The target was a 4-oxalocrotonate tautomerase-like domain-containing protein from Pseudomonadota.

Target sequence: MPIINISVTGQPEPELSAKVAAKVSDLTQSHLRKDPSVTAVVVSYVDPRHWFAGGKSLASQQASSFWLDIKVVDGTNTKQELGAYIEAIFASFEDILGTVHPESYVLVHEVPAAAYGYGGKTQEFRYISGRLAVT

Starting antibody Fv, numbered sequentially along the heavy (H:) and light (L:) chains: VH: QITLKESGPTLVKPTQTLTLTCTFSGFSLSAGAKRVSWIRQPPGKALEWLALILYNDKKENNPSLKSRLTVTKDTSKNQVVLTMTNMDPVDTATYYCARSLFENYLHYWGQGTLVTVSS VL: DIQMTQSPSSLSTSVGDRVTITCRASQGISKELAWYQQKPGKAPKLLIYEASTLKSGVASRFSGSGSGTDFTFTISSLQPEDVATYFCQQAKEIPPTFGQGTKLEIK

The predicted pose of the binder on its target:
């Protein structure tokens, strides 16, 4: 059920997008306990001439960077899980992209279940429907 | 679209130095391109990896060729240059440059250039 | 260096047949293996990476499997355009090393 938006410096590359999406889905499963079959990942590419860190373009710094924005249902992950996830994501992007700029961000959005959904249903609806099916 | 093209001499005499240039099209080397490798293939034989250079100037050479290889880049021209010293007839091969998007996989290849080493 | 040994060295079979090529690494490489197709006079083309992941645009009749030291490349139903030499390559360490190749022909 997570929605993951990833921005990476460079140009669109299907194989790199697939590698990043697969790795991020695996880490989202192992650290946040989210089902990969319902995890959505979108990978976008940004020209490093248009990406700035510390007031300088990444092109002028000859640096790679990423930003990862993930949305999860509020109250489904602990601070310890989120911390381990943030660390593992950063390390994995360093493996994939090589050295990345230290100001590469992972942002976890904890969203109310009633304000978040897929397939035309809220996460709150899916939770309640699941509980009703076993009772 | 990503393309790579090798250029340089097709005939080199023994003991001479070979210089090959790999020119990129469809992207900039300043960021995003992770690795550019040089690979050769003697006629009818297996591929042999020679060297790589990363966008941040990190370099690796095949230990079996030791100090014969130098790889440099020119980011303003989108070029990577291979220099190989003391050429010998056994170095006759098709030389390729290739781009790795991640790890040691070779995702995009140039067309190759045949270099013949003979008197 | 990690040595890669391919089998068979050549193979002749009919259109529609299942083709199997094997590759053995001299030491464990986990799943860090690639398969390339090379047609005469052309550069190699990456088909499969991470032992089993198809590169985008590669036909679904191609597949790969294996882990550790033993790997298999399969063409489920051979097509005329699949006539080529196929190479495995370990991607675990530098220098990346290649198998000797398997020349595939149609009877």

All structures and binding effects described here were computed predictions, not laboratory measurements.

With H:Tyr55His in CDR-H2, the binder was predicted to bind about as tightly as the starting design. Histidine kept the tyrosine's contact with target Ala63 and its hydrogen bond to the Thr99 backbone, and added a hydrogen bond to Ser64. Neither this nor new contacts elsewhere brought a clear benefit, so the starting design remained the running best.

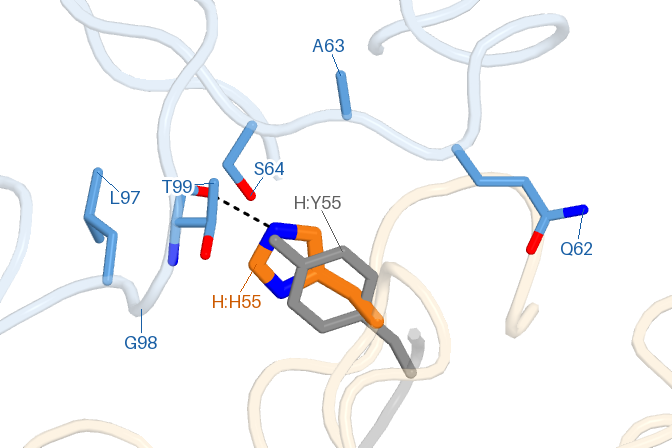
H:Tyr55His near target Gln62 to Ser64 and Leu97 to Thr99, with the old side chain gray, the new one orange and target residues blue. Throughout, dashed lines are the polar contacts of just the one model drawn; the text goes by what most predictions agree on, which may be fewer bonds.

Once H:Ala31Thr was in the sequence, predicted affinity was essentially unchanged. This CDR-H1 position rested against target Pro48 with either side chain, and the neighboring H:Gly32 gained a backbone hydrogen bond to target Ser64. There seemed to be room for threonine, but it was not kept.

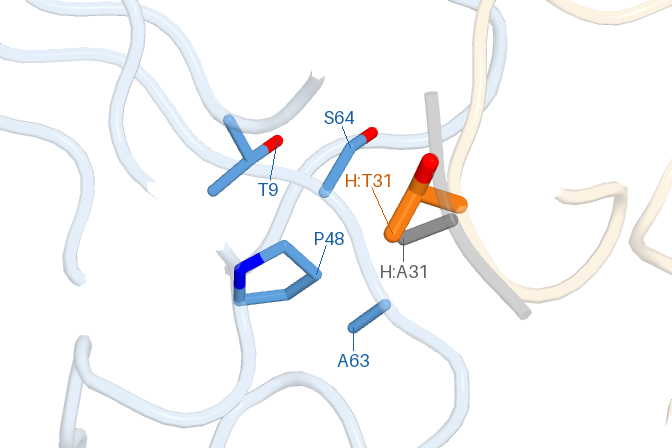
H:Ala31Thr beside target Thr9, Pro48, Ala63 and Ser64.

Modeling suggested that, upon H:Leu101Asn, the binder lost much of its affinity. The CDR-H3 leucine had lain against target Glu13, whereas the variant could not be placed reliably on the target. A shorter, polar amide was probably a poor replacement for that nonpolar surface.

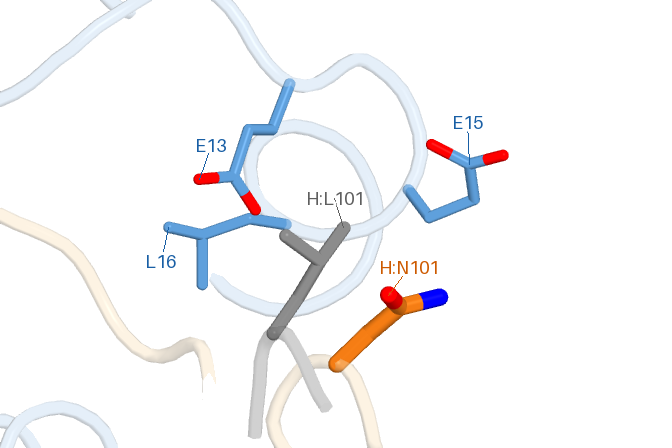
H:Leu101Asn beside target Glu13, Glu15 and Leu16.

When the binder carried H:Ala31Tyr/L:Lys55Glu, its computed affinity fell sharply. Alanine had touched target Pro48 and lysine had touched target Glu15, but no dependable complex emerged for the variant. Tyrosine may have been too bulky, or the new glutamate may have repelled Glu15; the two effects could not be separated.

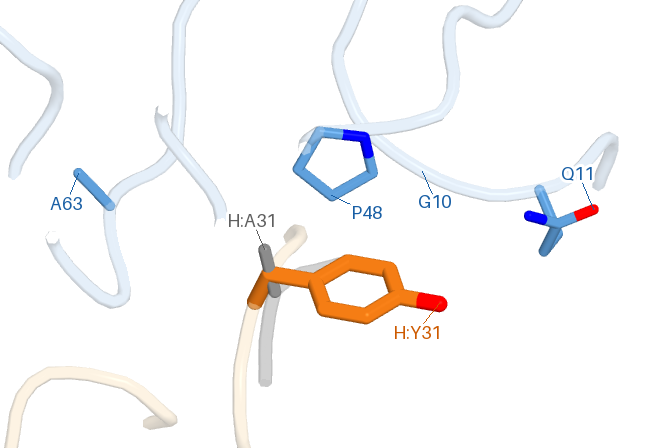
H:Ala31Tyr beside target Gly10, Gln11, Pro48 and Ala63.

Swapping in H:Leu101Ile/L:Lys55Arg left the Fv a stronger predicted binder. Where leucine had met target Glu13, isoleucine packed against Glu15 and Leu16. In CDR-L2, arginine kept the lysine's contact with target Glu15 and added a salt bridge to it, an interaction well suited to its broad guanidinium group. Nearby, H:Phe102 traded target Glu15 for Ile96, while H:His107 and L:Tyr49 lost contact with Glu15. Neither substitution could be credited alone, and both entered the running best.

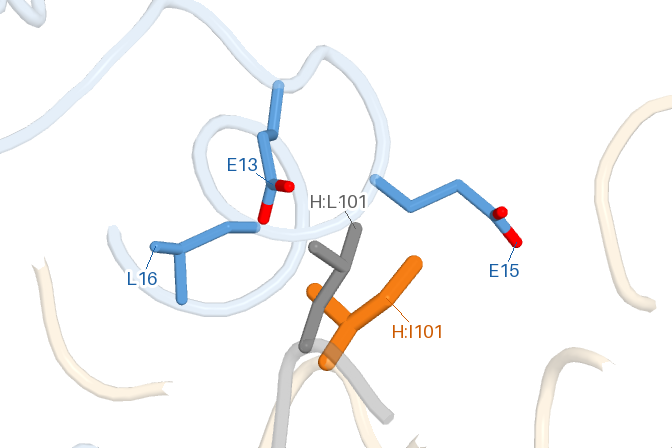
H:Leu101Ile beside target Glu13, Glu15 and Leu16.

With H:Phe102Ile, the binder was predicted to bind far more loosely than the running best. The phenyl ring had spanned target Leu16, Lys19 and Ile96, and without it the binding arrangement became uncertain. Since isoleucine is also hydrophobic, the ring's size and flat shape probably mattered.

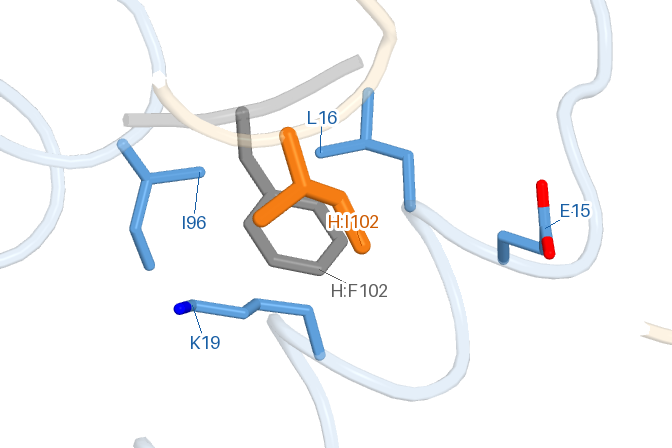
H:Phe102Ile among target Glu15, Leu16, Lys19 and Ile96.

Once H:Arg35Lys/H:Phe102Met was in the sequence, modeled affinity was much lower. Lysine did not maintain the arginine's hydrogen bond to the backbone of target Asp95. Methionine still reached target Leu16 and Lys19 but missed Ile96, and H:Gly32 and H:Tyr55 lost their hydrogen bonds to target Ser64. This was consistent with a need for the ring, although either substitution could have contributed.

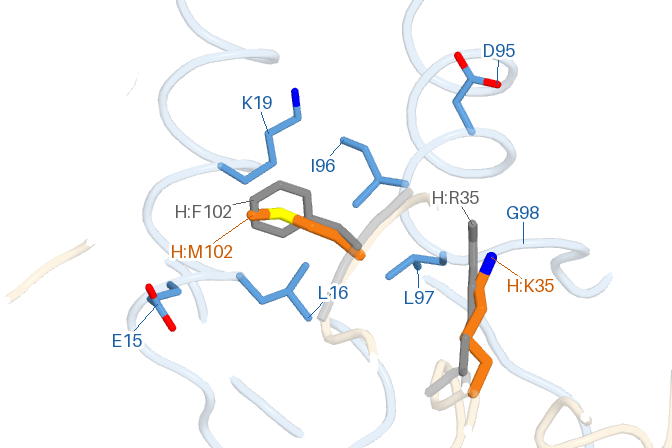
H:Arg35Lys/H:Phe102Met with target Glu15, Leu16, Lys19 and Asp95 to Gly98.

Modeling suggested that, upon H:Arg35Asp/H:Glu103Trp, the binder lost affinity. Glutamate had formed a salt bridge with target Lys19 and a main-chain hydrogen bond with Ile96. Tryptophan instead leaned on Lys19 and Asp95 and hydrogen-bonded to Asp95, while H:Asp35 made no lasting contact. The missing charge pair, or a new negative charge near target Asp95, may have outweighed the added packing.

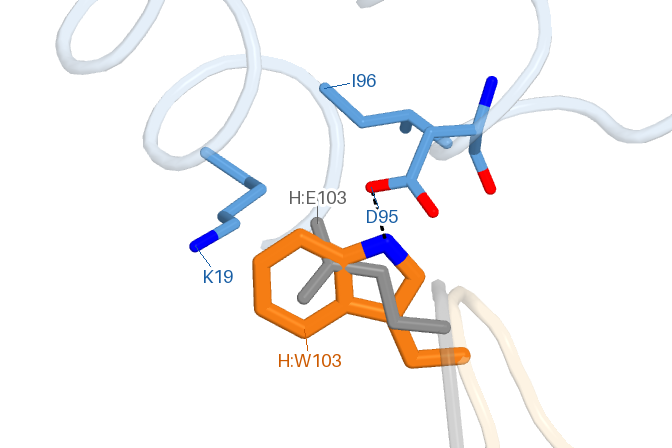
H:Glu103Trp beside target Lys19, Asp95 and Ile96.

When the binder carried H:Phe102Glu, its predicted affinity dropped steeply. No trustworthy pose was found once the ring's contacts with target Leu16, Lys19 and Ile96 were removed. Burying a carboxylate against leucine and isoleucine would probably cost more than the nearby lysine could repay.

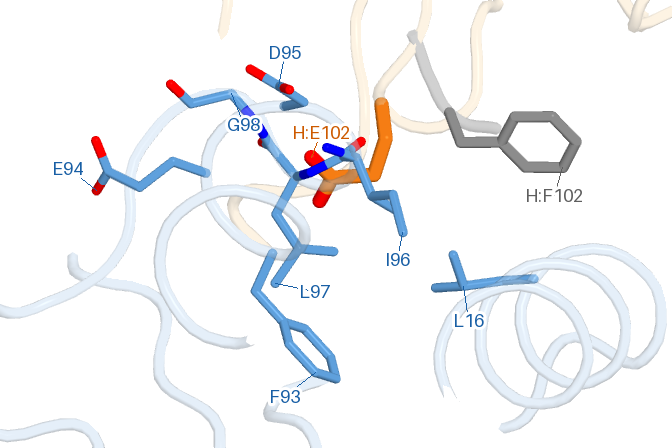
H:Phe102Glu laid onto the earlier design's pose, with target Leu16 and Phe93 to Gly98.

Swapping in H:Ile101His left the Fv a much weaker binder in the prediction. Isoleucine had fitted against target Glu15 and Leu16, whereas the histidine variant had no well-defined placement. Together with the asparagine result, this suggested that the site preferred an aliphatic side chain to a polar one.

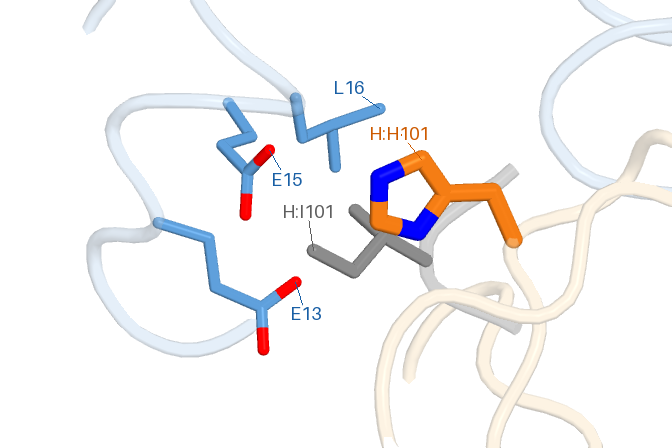
H:Ile101His laid onto the earlier design's pose, with target Glu13, Glu15 and Leu16.

With H:Glu103Val, the binder was expected to hold the target far more loosely. Valine only grazed target Asp95 and Ile96, giving up the salt bridge to Lys19 and the main-chain bond to Ile96. H:Phe102 also came away from Ile96, and H:Arg35 lost its bond to Asp95, so the glutamate may have helped seat the surrounding loops.

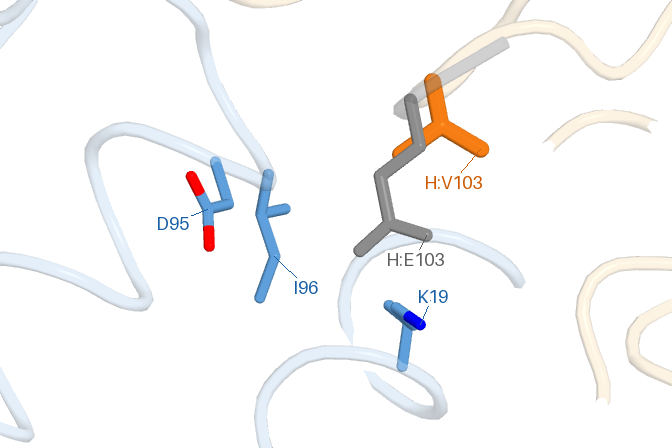
H:Glu103Val beside target Lys19, Asp95 and Ile96.

Once L:Arg55Gln was in the sequence, computed affinity was far lower. The shorter, neutral glutamine could not form the salt bridge to target Glu15 and hardly reached that residue. Hydrogen bonds from H:Arg35 and H:Glu103 to the target backbone disappeared too. A positive charge facing Glu15 therefore appeared important.

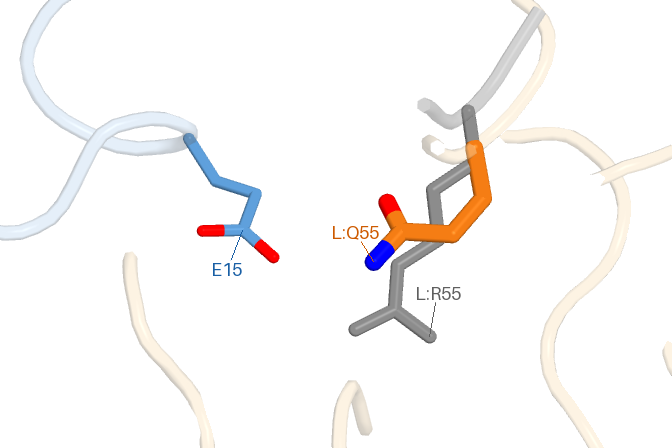
L:Arg55Gln beside target Glu15.

Modeling suggested that, upon H:Tyr55His/H:Glu103Val, the binder gave up affinity. In the running best, tyrosine lay along target Gln62 to Ser64 and hydrogen-bonded to Ser64 and the Thr99 backbone; histidine retained only the Ser64 bond. Valine again lacked the salt bridge to target Lys19. The loss was milder than with valine alone, for reasons the contacts did not settle.

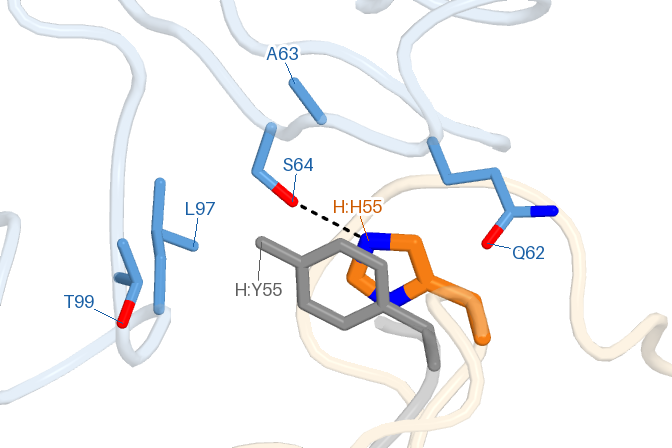
H:Tyr55His beside target Gln62 to Ser64, Leu97 and Thr99.

When the binder carried H:Arg35Ile, its predicted affinity rose. Isoleucine dropped the arginine's hydrogen bond to the target Asp95 backbone and made no persistent contact of its own. Elsewhere in CDR-H1, H:Ser28 gained a backbone hydrogen bond to target Gln11, while H:Ala31, H:Gly32 and H:Ala33 lost contacts with Pro48, Ser64 and Leu97, respectively. These changes did not readily explain the gain, which may have come from how the loop settled. The variant became the running best.

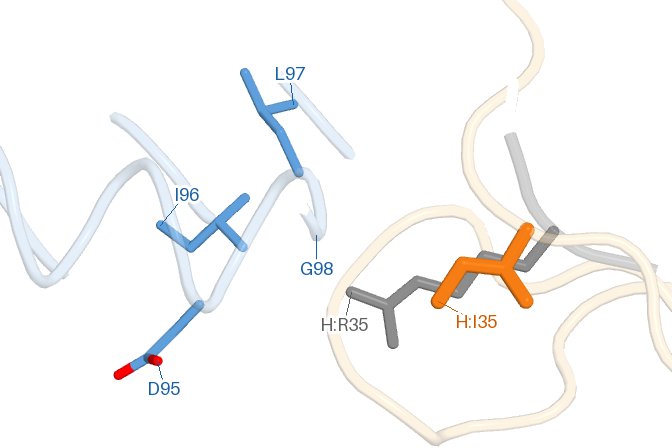
H:Arg35Ile near target Asp95 to Gly98.

Swapping in H:Asn56Asp left the Fv about as good a predicted binder as before. Asparagine had only brushed target Gln62 and Thr99, whereas aspartate packed against Thr99 and hydrogen-bonded to it. The cost of taking a charged group out of water may have offset that bond, and the substitution was not kept.

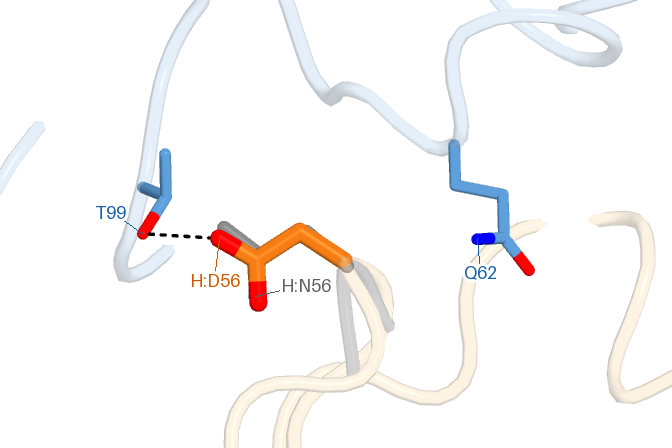
H:Asn56Asp beside target Gln62 and Thr99.

With H:Tyr55Asn, the binder was predicted to bind more tightly. By this stage, tyrosine merely rested on target Gln62 and Ala63. Asparagine hydrogen-bonded to target Ser64 and the backbones of Leu97 and Thr99, and sat against Gly98 and Thr99. Its compact amide, both donor and acceptor, probably matched this exposed backbone better than a ring did. H:Gly26 and H:Lys34 also gained hydrogen bonds to target Gln11 and Asp95, respectively, and the substitution was carried forward.

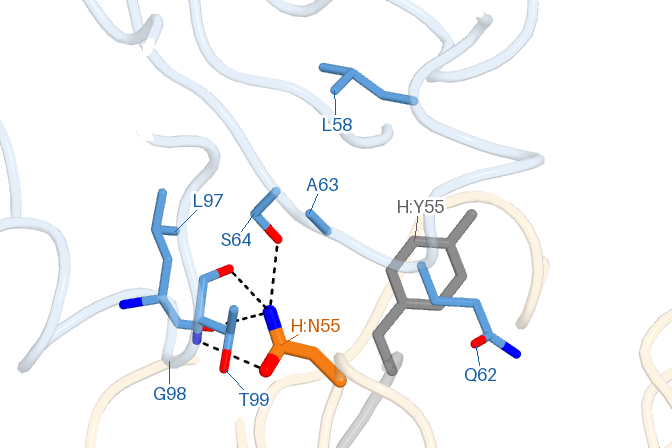
H:Tyr55Asn among target Leu58, Gln62 to Ser64 and Leu97 to Thr99.

Once H:Asp57Glu was in the sequence, modeled affinity stayed about the same. Both acidic side chains lay against target Gln62, so the extra methylene apparently offered nothing new, and aspartate was retained.

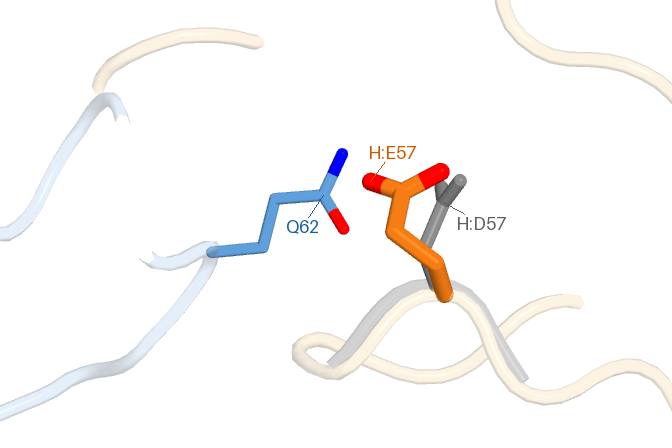
H:Asp57Glu beside target Gln62.

The best design overall carried H:Arg35Ile/H:Tyr55Asn/H:Leu101Ile/L:Lys55Arg. It had a confidently modeled interface and was predicted to bind far better than the starting Fv.

Final sequence: VH: QITLKESGPTLVKPTQTLTLTCTFSGFSLSAGAKIVSWIRQPPGKALEWLALILNNDKKENNPSLKSRLTVTKDTSKNQVVLTMTNMDPVDTATYYCARSIFENYLHYWGQGTLVTVSS VL: DIQMTQSPSSLSTSVGDRVTITCRASQGISKELAWYQQKPGKAPKLLIYEASTLRSGVASRFSGSGSGTDFTFTISSLQPEDVATYFCQQAKEIPPTFGQGTKLEIK

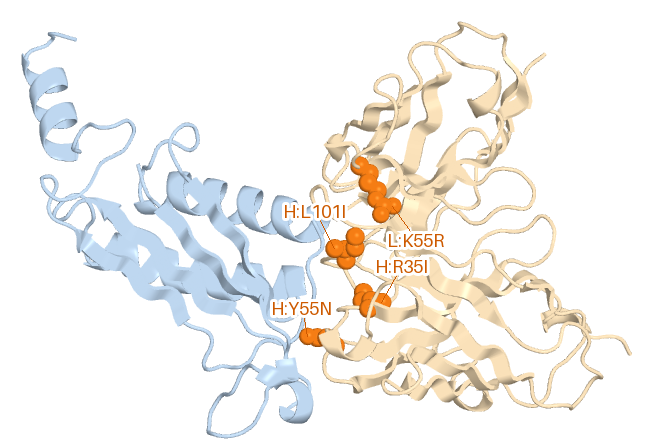
The final complex, with the target pale blue, the binder pale orange and side chains that differ from the start as orange spheres.

Against this target, the predictions favored a hydrophobic CDR-H3 center flanked by complementary charges. The center was an aliphatic residue at H:101 against target Glu15 and Leu16, and phenylalanine at H:102 across Leu16, Lys19 and Ile96. Around it, L:Arg55 paired with target Glu15 and H:Glu103 with Lys19. H:Arg99 and L:Glu50 added salt bridges to target Glu13 and Lys19, though neither was varied.

Farther out, the predictions favored a small amide at H:55, bonding to target Ser64 and the Leu97 and Thr99 backbones, and isoleucine over arginine at H:35, with the CDR-H1 backbone engaging target Gln11. Modest substitutions at H:31, H:56 and H:57 made little difference. The predictions argued against polar residues at H:101, removing the ring at H:102, and losing the negative charge at H:103 or the positive charge at L:55.